# A nanobody against a DUF6894 protein from Hyphomicrobium

The surface this nanobody covers on the Hyphomicrobium DUF6894 domain-containing protein combines a helical face with neighboring strands and loops. Hydrophobic side chains lie among acidic and basic ones, and the binder meets them with both its framework and its complementarity-determining loops (CDRs).

Target sequence: MRYYFHLESGTNIHIDPRGVDFERRTDVINHASAMARDLGDDERWVGWSLRVIDEGNAEVFCVPIRASVLSTK

Starting binder: QVQLQESGGGLVQAGGSLRLSCAASGSVSRIISVGWYRQAPGKEREFVAAIYRSGRILYRDSVKGRFTISRDNAKNTVYLQMNSLKPEDTAVYYCAAQVLSSYGLYAYWGQGTQVTVSS

Co-folded model of the target and the binder:
């Protein structure tokens, strides 16, 4: 199934027009979590969220992008 | 813009090994992740493995311990070392990169490389 990874903050939305295929939701969640962690290295995206939508337009997962801090927060 | 070139596919007997390469060119500094996906005839494309800019690695459960993803940043190339290959691993293997632009995350796909594992 295709999943779309949108970046959003309030009314600002950057849509993912292409998406990535996964057959297991656990892989999708792990992928989104890994990307959100890496995006936290870029202060531009800190405070945004990564929203995962399936091809049926249902929200699967949403994770905030937090500043990258080694091991402790 | 990112271009991806896969190589290293072929025919191998069960138990054998292959190493796939995914060479990236273009705006490579914006790549967040590079992953491998595979598609067998009549099946959905499935996730195999990914490596993230931080060095984090993720595997599909069925390939853990047999496949190893790695990266050579000097060559902008990601590798998939496939050991202990089984007929069930037969598929077209694609690499894909998720690239962060000012417009969001964009996936770029390679053209694919055929891996055939005979019994």
């Amino acid at each position: 199934m295709r999943y779309y990874f949108h970046l959003e903050s309030g009314t600002n939305i950057h849509i993912d027009p292409r998406g990535v295929d996964f057959e297991r939701r656990t892989d999708v969640i792990n992928h989104a979590s890994a990307m959100a962690r890496d995006l936290g290295d870029d202060e531009r995206w800190v405070g945004w969220s990564l929203r995962v939508i399936d091809e049926g337009n249902a929200e699967v997962f949403c994770v905030p992008i937090r500043a990258s801090v080694l091991s402790t927060k | 813009q990112v271009q991806l070139q896969e190589s290293g596919g072929g025919l191998v007997q069960a138990g054998g090994s292959l190493r796939l390469s995914c060479a990236a060119s273009g705006s490579v500094s914006r790549i967040i992740s590079v992953g491998w996906y595979r598609q067998a005839p009549g099946k959905e494309r499935e996730f195999v493995a990914a490596i993230y800019r931080s060095g984090r690695i993720l595997y599909r459960d069925s390939v853990k311990g047999r496949f190893t993803i790695s990266r050579d940043n000097a060559k902008n190339t990601v590798y998939l070392q496939m050991n202990s290959l089984k007929p069930e691993d037969t598929a077209v293997y694609y690499c894909a990169a998720q690239v962060l632009s000012s417009y969001g995350l964009y996936a770029y796909w390679g053209q694919g490389t055929q891996v055939t594992v005979s019994s």

All structures and binding outcomes here are computed predictions, not assay results. Numbering runs sequentially along each chain and follows no antibody scheme. Every edit is to the binder, and each trial is compared with the baseline, the best design so far.

## The target helix and the loop before it

Trial 1 combines Arg53Asn in CDR2 with Ala107Gly in CDR3. The old residues make backbone hydrogen bonds to target Asp38 and Arg18, respectively. The prediction is a regression from the baseline, and both edits are dropped. The variant has no reliable docked structure. Glycine may make CDR3 too flexible, but the two effects cannot be separated.

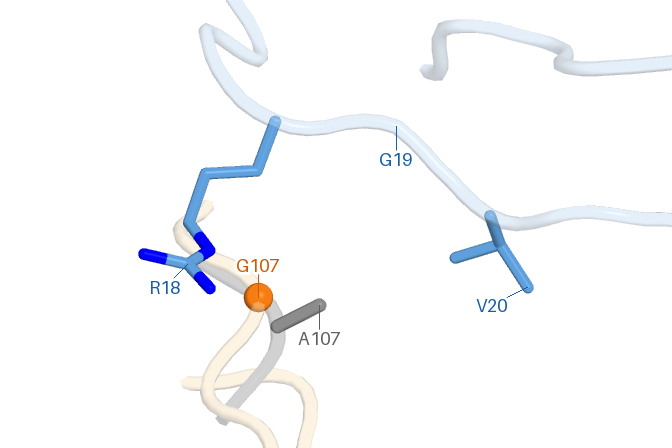
Ala107Gly, with the old residue in gray, the new in orange, and target Arg18, Gly19 and Val20 in blue. Each close-up shows one of several predicted models, with close polar atoms joined by dashes; the text goes by what most predictions agree on, which may be fewer bonds.

Trial 2 makes Leu58Phe in CDR2, where leucine rests against target Asn30. The substitution reduces predicted affinity, so leucine stays. The complex cannot be modelled with confidence; a rigid aromatic ring may be too bulky this close to the helix.

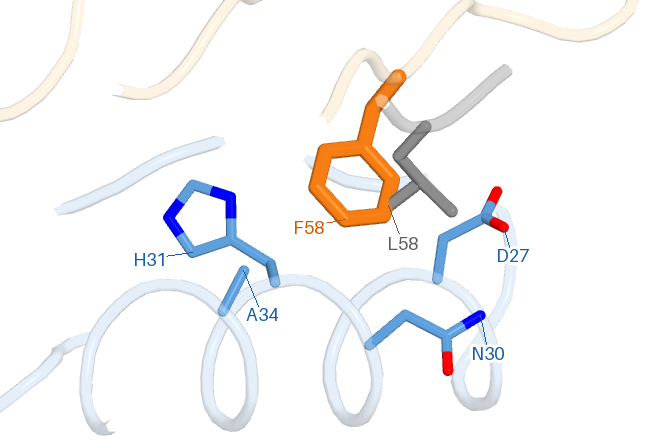
Leu58Phe beside target Asp27, Asn30, His31 and Ala34.

Trial 3 makes Tyr106Thr in CDR3, replacing a ring that lies against target Pro17. The modelled grip tightens, and Thr106 enters the baseline. Threonine still contacts that proline. A smaller side chain may fit the target loop more easily, though the contacts alone do not explain the gain.

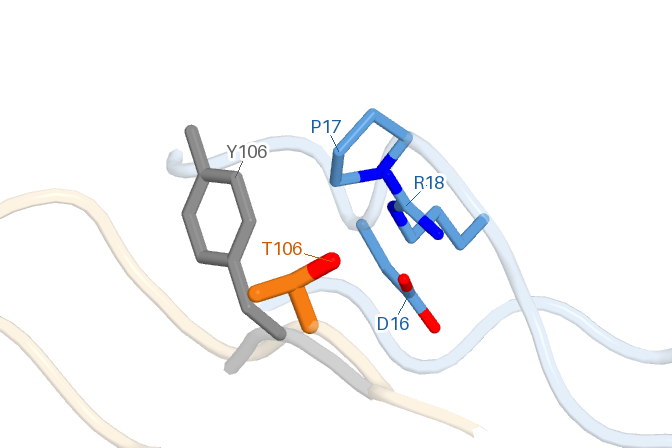
Tyr106Thr beside target Asp16, Pro17 and Arg18.

Trial 4 pairs Ser54Tyr with Arg56Trp in CDR2. The serine hydrogen-bonds to target Asp38 through backbone and side chain, while the arginine touches target Ala34 near the like-charged Arg37. This variant is predicted to bind less tightly and is set aside. Its placement is uncertain. Two large rings may crowd the helix, outweighing any relief of charge repulsion.

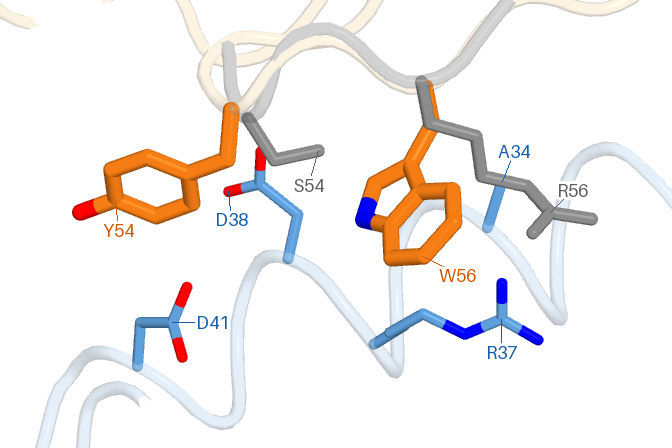
Ser54Tyr and Arg56Trp with target Ala34, Arg37, Asp38 and Asp41.

## CDR1 and the surface beneath CDR3

Trial 5 makes Val34Ala at a CDR1 position with no consistent target contact. Think of it as a neutral edit for predicted binding; valine stays. Alanine also forms no lasting contact, which probably explains the indifference.

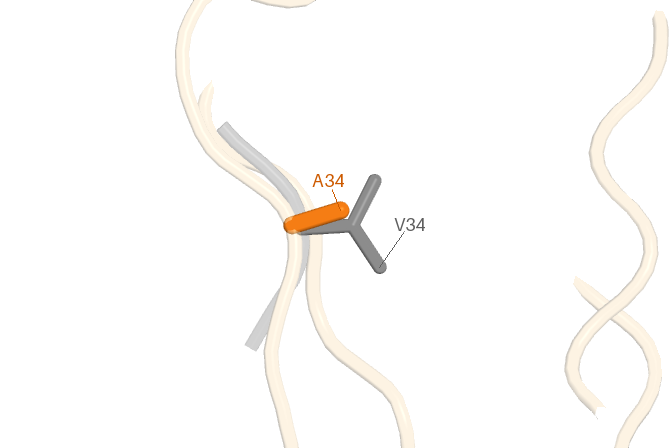
Val34Ala, with no target residue near enough to draw.

Trial 6 makes Gln98Ile in CDR3, where glutamine lies against target Val20 and Met35. Relative to the baseline, computed affinity falls sharply, and the edit is dropped. No dependable binding geometry emerges. Branched, nonpolar isoleucine probably lacks the reach of glutamine, and it cannot make the hydrogen bond to target His31 seen in the starting model.

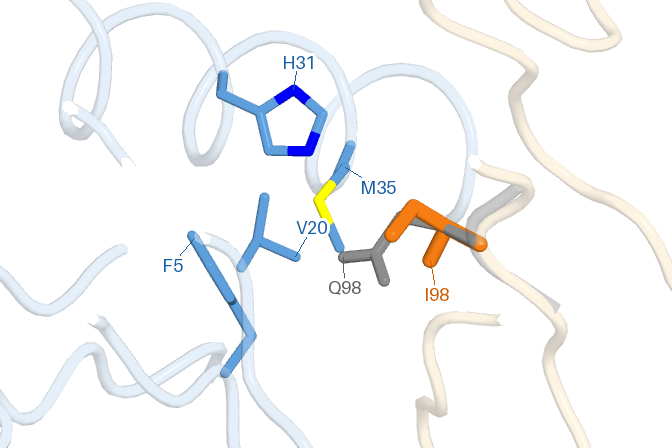
Gln98Ile among target Phe5, Val20, His31 and Met35.

Trial 7 combines Thr106Phe and Ala107Asp. The threonine sits against target Pro17, and the alanine grazes target Arg18, Gly19 and Val20. The prediction is a large regression, so neither is kept. The variant cannot be placed reliably. Since the starting design accommodates a ring at position 106, a charge crowded against the target loop is a plausible cause, though it is not tested alone.

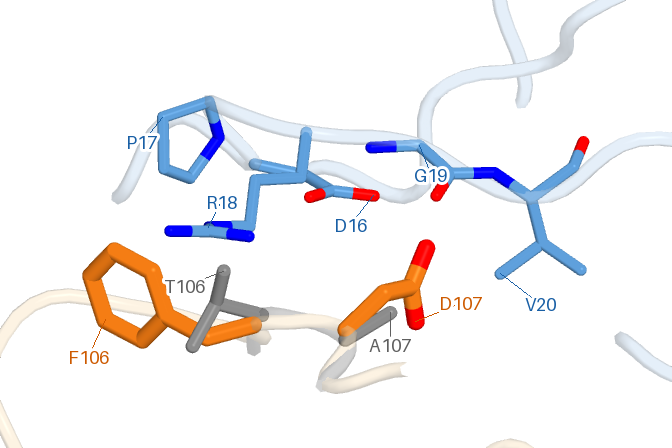
Thr106Phe and Ala107Asp, laid onto the earlier design's pose, with target Asp16 through Val20.

Trial 8 makes Ser101Asn and Ser102Gly in CDR3. Both serines brush target Trp45, and the second also skims target His14. The substitutions are about neutral for predicted affinity and are not retained. The asparagine finds no steady partner and the glycine only grazes the histidine, so little seems to be gained or lost.

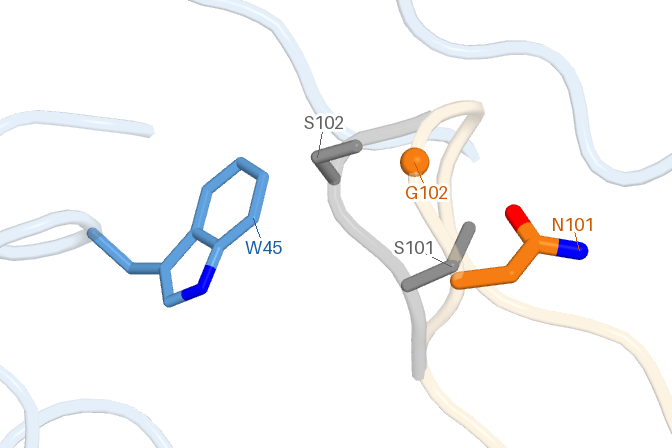
Ser101Asn and Ser102Gly near target Trp45.

## CDR2 along the helix

Trial 9 makes Leu58Thr, again replacing the leucine against target Asn30. The modelled grip neither tightens nor loosens appreciably, and the baseline stands. Threonine lightly touches target Asn30 and Ala34. Meanwhile, target Asp38 gains contact with binder Tyr52 and loses its hydrogen bond to the backbone of binder Arg53, changes that may offset each other.

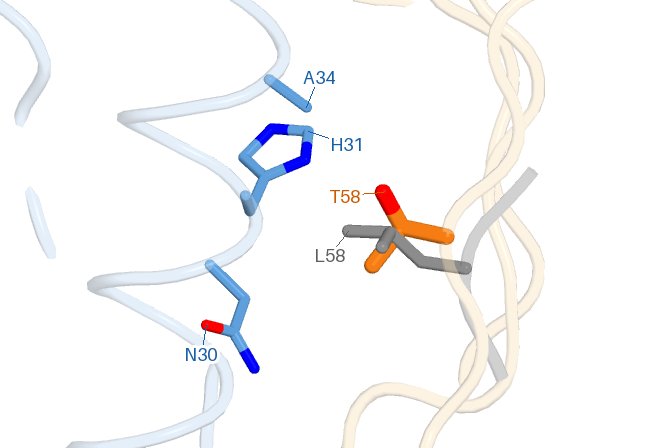
Leu58Thr beside target Asn30, His31 and Ala34.

Trial 10 makes Tyr52His. The tyrosine hydrogen-bonds to target His31 and lies across His31, Ala34 and Met35. This variant is predicted to bind far more tightly and becomes the baseline.

Histidine keeps the hydrogen bond and the packing on target His31 and Ala34. Elsewhere, binder Arg53 gains a hydrogen bond to the backbone of target Asp38, and binder Leu58 reaches target His31. Binder Tyr37 trades target Phe22 for Asp21, and binder Arg60 no longer sits near the like charge of target Arg24. The smaller ring probably lets the whole binder settle more comfortably.

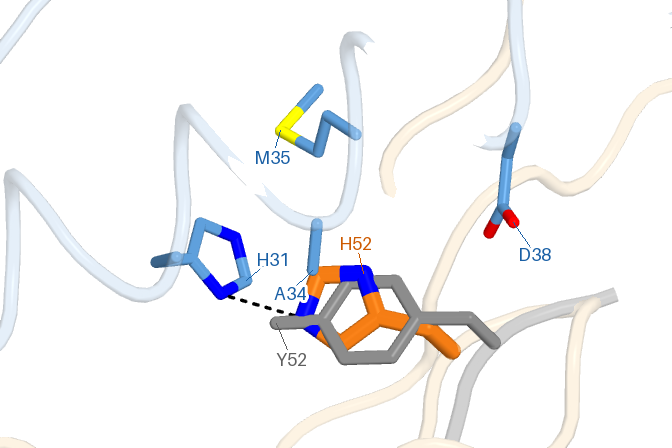
Tyr52His against target His31, Ala34, Met35 and Asp38.

## The hydrophobic patch and its rim

Trial 11 combines Leu100Val and Ser102Asp. The leucine contacts target Leu39 and Trp45, while the serine just reaches target His14 and Trp45. Think of the pair as an upgrade to predicted binding; both are carried forward. Valine preserves the hydrophobic contacts, and aspartate adds a salt bridge to target Arg44 and a backbone hydrogen bond to target His14. Charge pairing is an appealing explanation, but valine may contribute too.

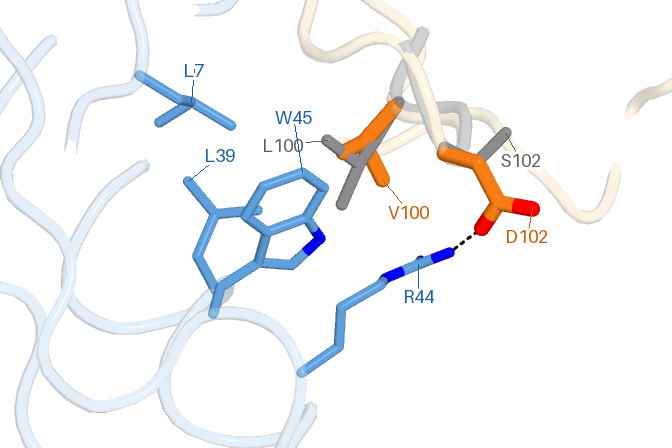
Leu100Val and Ser102Asp with target Leu7, Leu39, Arg44 and Trp45.

Trial 12 pairs Val100Ile with Leu105Gly. The valine touches target Leu39 and Trp45, and the leucine nestles among target Phe5, Leu7 and Met35. Against the baseline, the edits greatly lower computed affinity and are discarded. No trustworthy complex results. Because both valine and leucine fit at position 100, losing the hydrophobic side chain at 105 is the likelier cause.

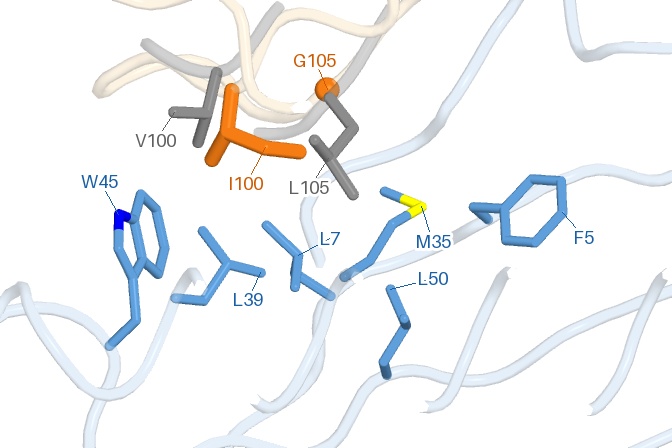
Val100Ile and Leu105Gly with target Phe5, Leu7, Met35, Leu39, Trp45 and Leu50.

## Around target His31 and Asp38

Trial 13 combines Leu58Asn and Ala107Gly. The leucine rests on target Asn30 and His31, and the alanine backbone hydrogen-bonds to target Arg18. The computed result is a large regression, leaving the baseline unchanged. Glycine keeps that bond, and binder Tyr108 and Trp109 gain contacts with target Arg18 and Asp21, respectively. However, asparagine only skims the helix, and binder His52 loses its hydrogen bond to target His31. Poorer seating on the helix may be responsible, although neither edit is isolated.

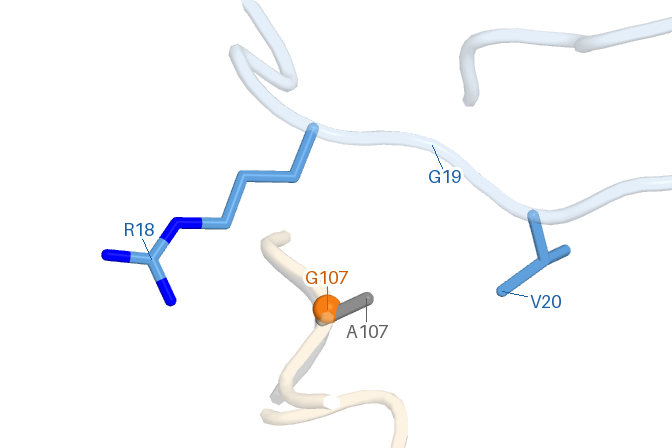
Ala107Gly beside target Arg18, Gly19 and Val20.

Trial 14 makes Arg53Tyr, at a residue whose backbone hydrogen-bonds to target Asp38. The substitution is roughly neutral for predicted affinity and is not adopted. The backbone bond persists, although binder Arg45 loses a salt bridge to target Asp21. A contact made through the main chain plausibly tolerates quite different side chains.

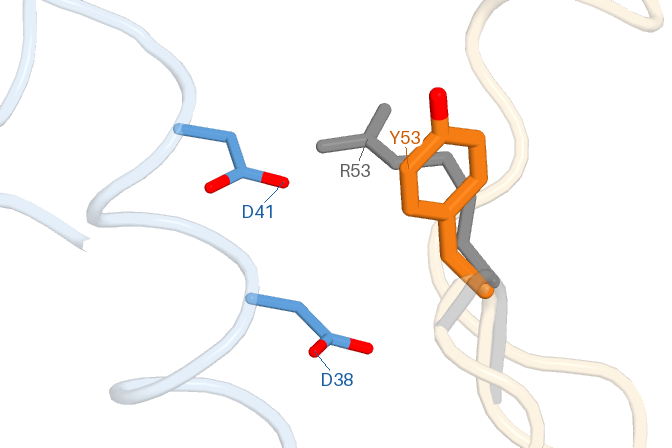
Arg53Tyr near target Asp38 and Asp41.

Trial 15 pairs Arg53Gln with Ser54Gly. Both old residues bond to target Asp38 through their backbones, and serine also uses its hydroxyl. The modelled grip tightens, and both edits join the baseline. The backbone bonds survive without the hydroxyl. Glycine may ease the turn of CDR2, but the contacts do not explain the gain or assign it to either edit.

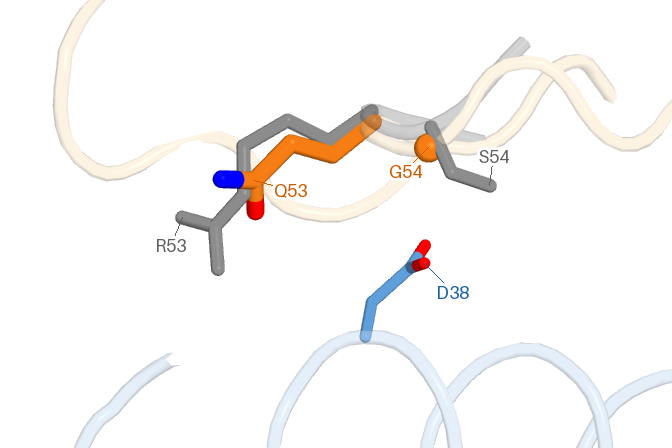
Arg53Gln and Ser54Gly beside target Asp38.

Trial 16 combines Gly54Ser and Gln98Asn. The glycine backbone bonds to target Asp38; the glutamine bonds to target His31 and contacts Val20 and Met35. The variant is predicted to bind far less tightly and is dropped.

Asparagine keeps target His31 and Met35 but loses Val20. Serine only grazes target Asp38, which also loses its contacts with binder Ile32 and Gln53. The salt bridge from binder Arg45 disappears, and binder Arg30 approaches the like-charged target Arg44. Since earlier baselines accommodate serine at 54, the shortening at 98 is the stronger suspect.

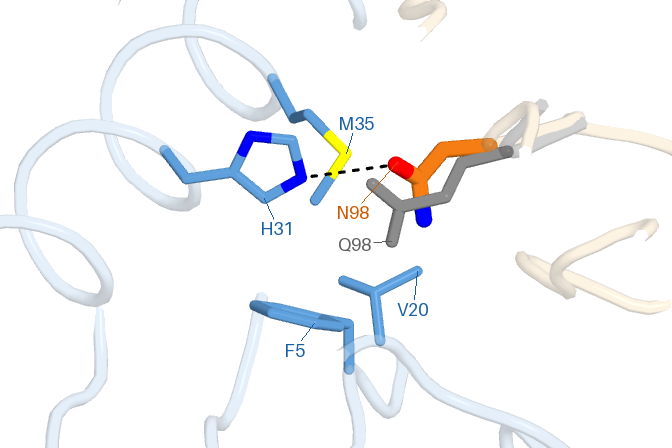
Gln98Asn among target Phe5, Val20, His31 and Met35.

## CDR3 and the target's arginines

Trial 17 pairs Asp102Arg with Ala107Gly. The aspartate forms a salt bridge with target Arg44, while the alanine lightly touches target Asp16, Arg18, Gly19 and Val20. Think of this as a large downgrade to predicted binding; neither edit is kept. The new arginine and glycine make backbone hydrogen bonds to target His14 and Arg18, respectively, but the salt bridge is gone, as is the bond from binder Gln53 to target Asp38. Charge reversal probably hurts, and glycine may add to the cost.

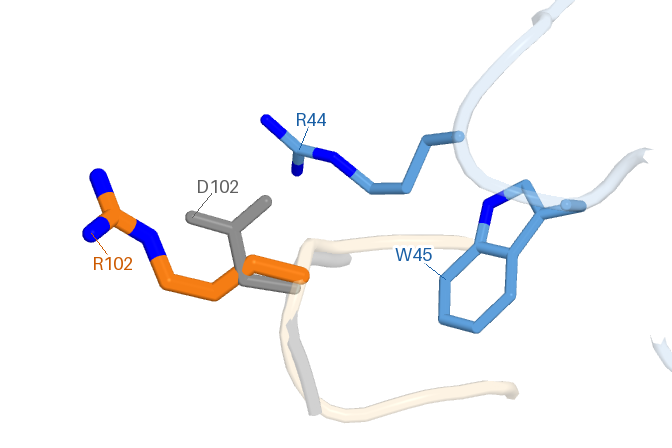
Asp102Arg near target Arg44 and Trp45.

## The whole interface

The best design carries Tyr52His, Arg53Gln, Ser54Gly, Leu100Val, Ser102Asp and Tyr106Thr. It is predicted to bind far better than the start, with a confidently modelled interface.

Best design: QVQLQESGGGLVQAGGSLRLSCAASGSVSRIISVGWYRQAPGKEREFVAAIHQGGRILYRDSVKGRFTISRDNAKNTVYLQMNSLKPEDTAVYYCAAQVVSDYGLTAYWGQGTQVTVSS

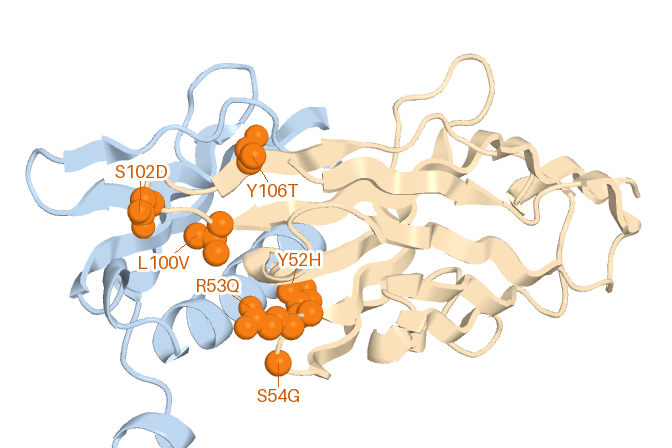
The whole complex, with the target pale blue, the binder pale orange, and side chains that differ from the start as orange spheres.

Along the target helix, the predictions favor a compact CDR2. Binder His52, bonded to target His31, gives the largest gain traceable to one edit. Binder Gln53 and Gly54 present their backbones to target Asp38, and either leucine or threonine serves at 58.

In CDR3, they favor glutamine at 98, long enough to reach target Val20 and polar enough to bond to His31. Aliphatic side chains at binder positions 100 and 105 cover the hydrophobic patch, aspartate at 102 pairs with target Arg44, and a small threonine at 106 meets target Pro17. The framework, untested here, adds aromatic packing from Tyr37, Phe47 and Trp109 and salt bridges from Arg45, Arg60 and Asp61.

The predictions disfavor phenylalanine at binder position 58 and isoleucine at 98. On the less certain evidence of paired edits, they also argue against large rings at 54 and 56 together, asparagine at 58 or 98, a positive charge at 102, glycine at 105, and replacing Ala107 with glycine or aspartate.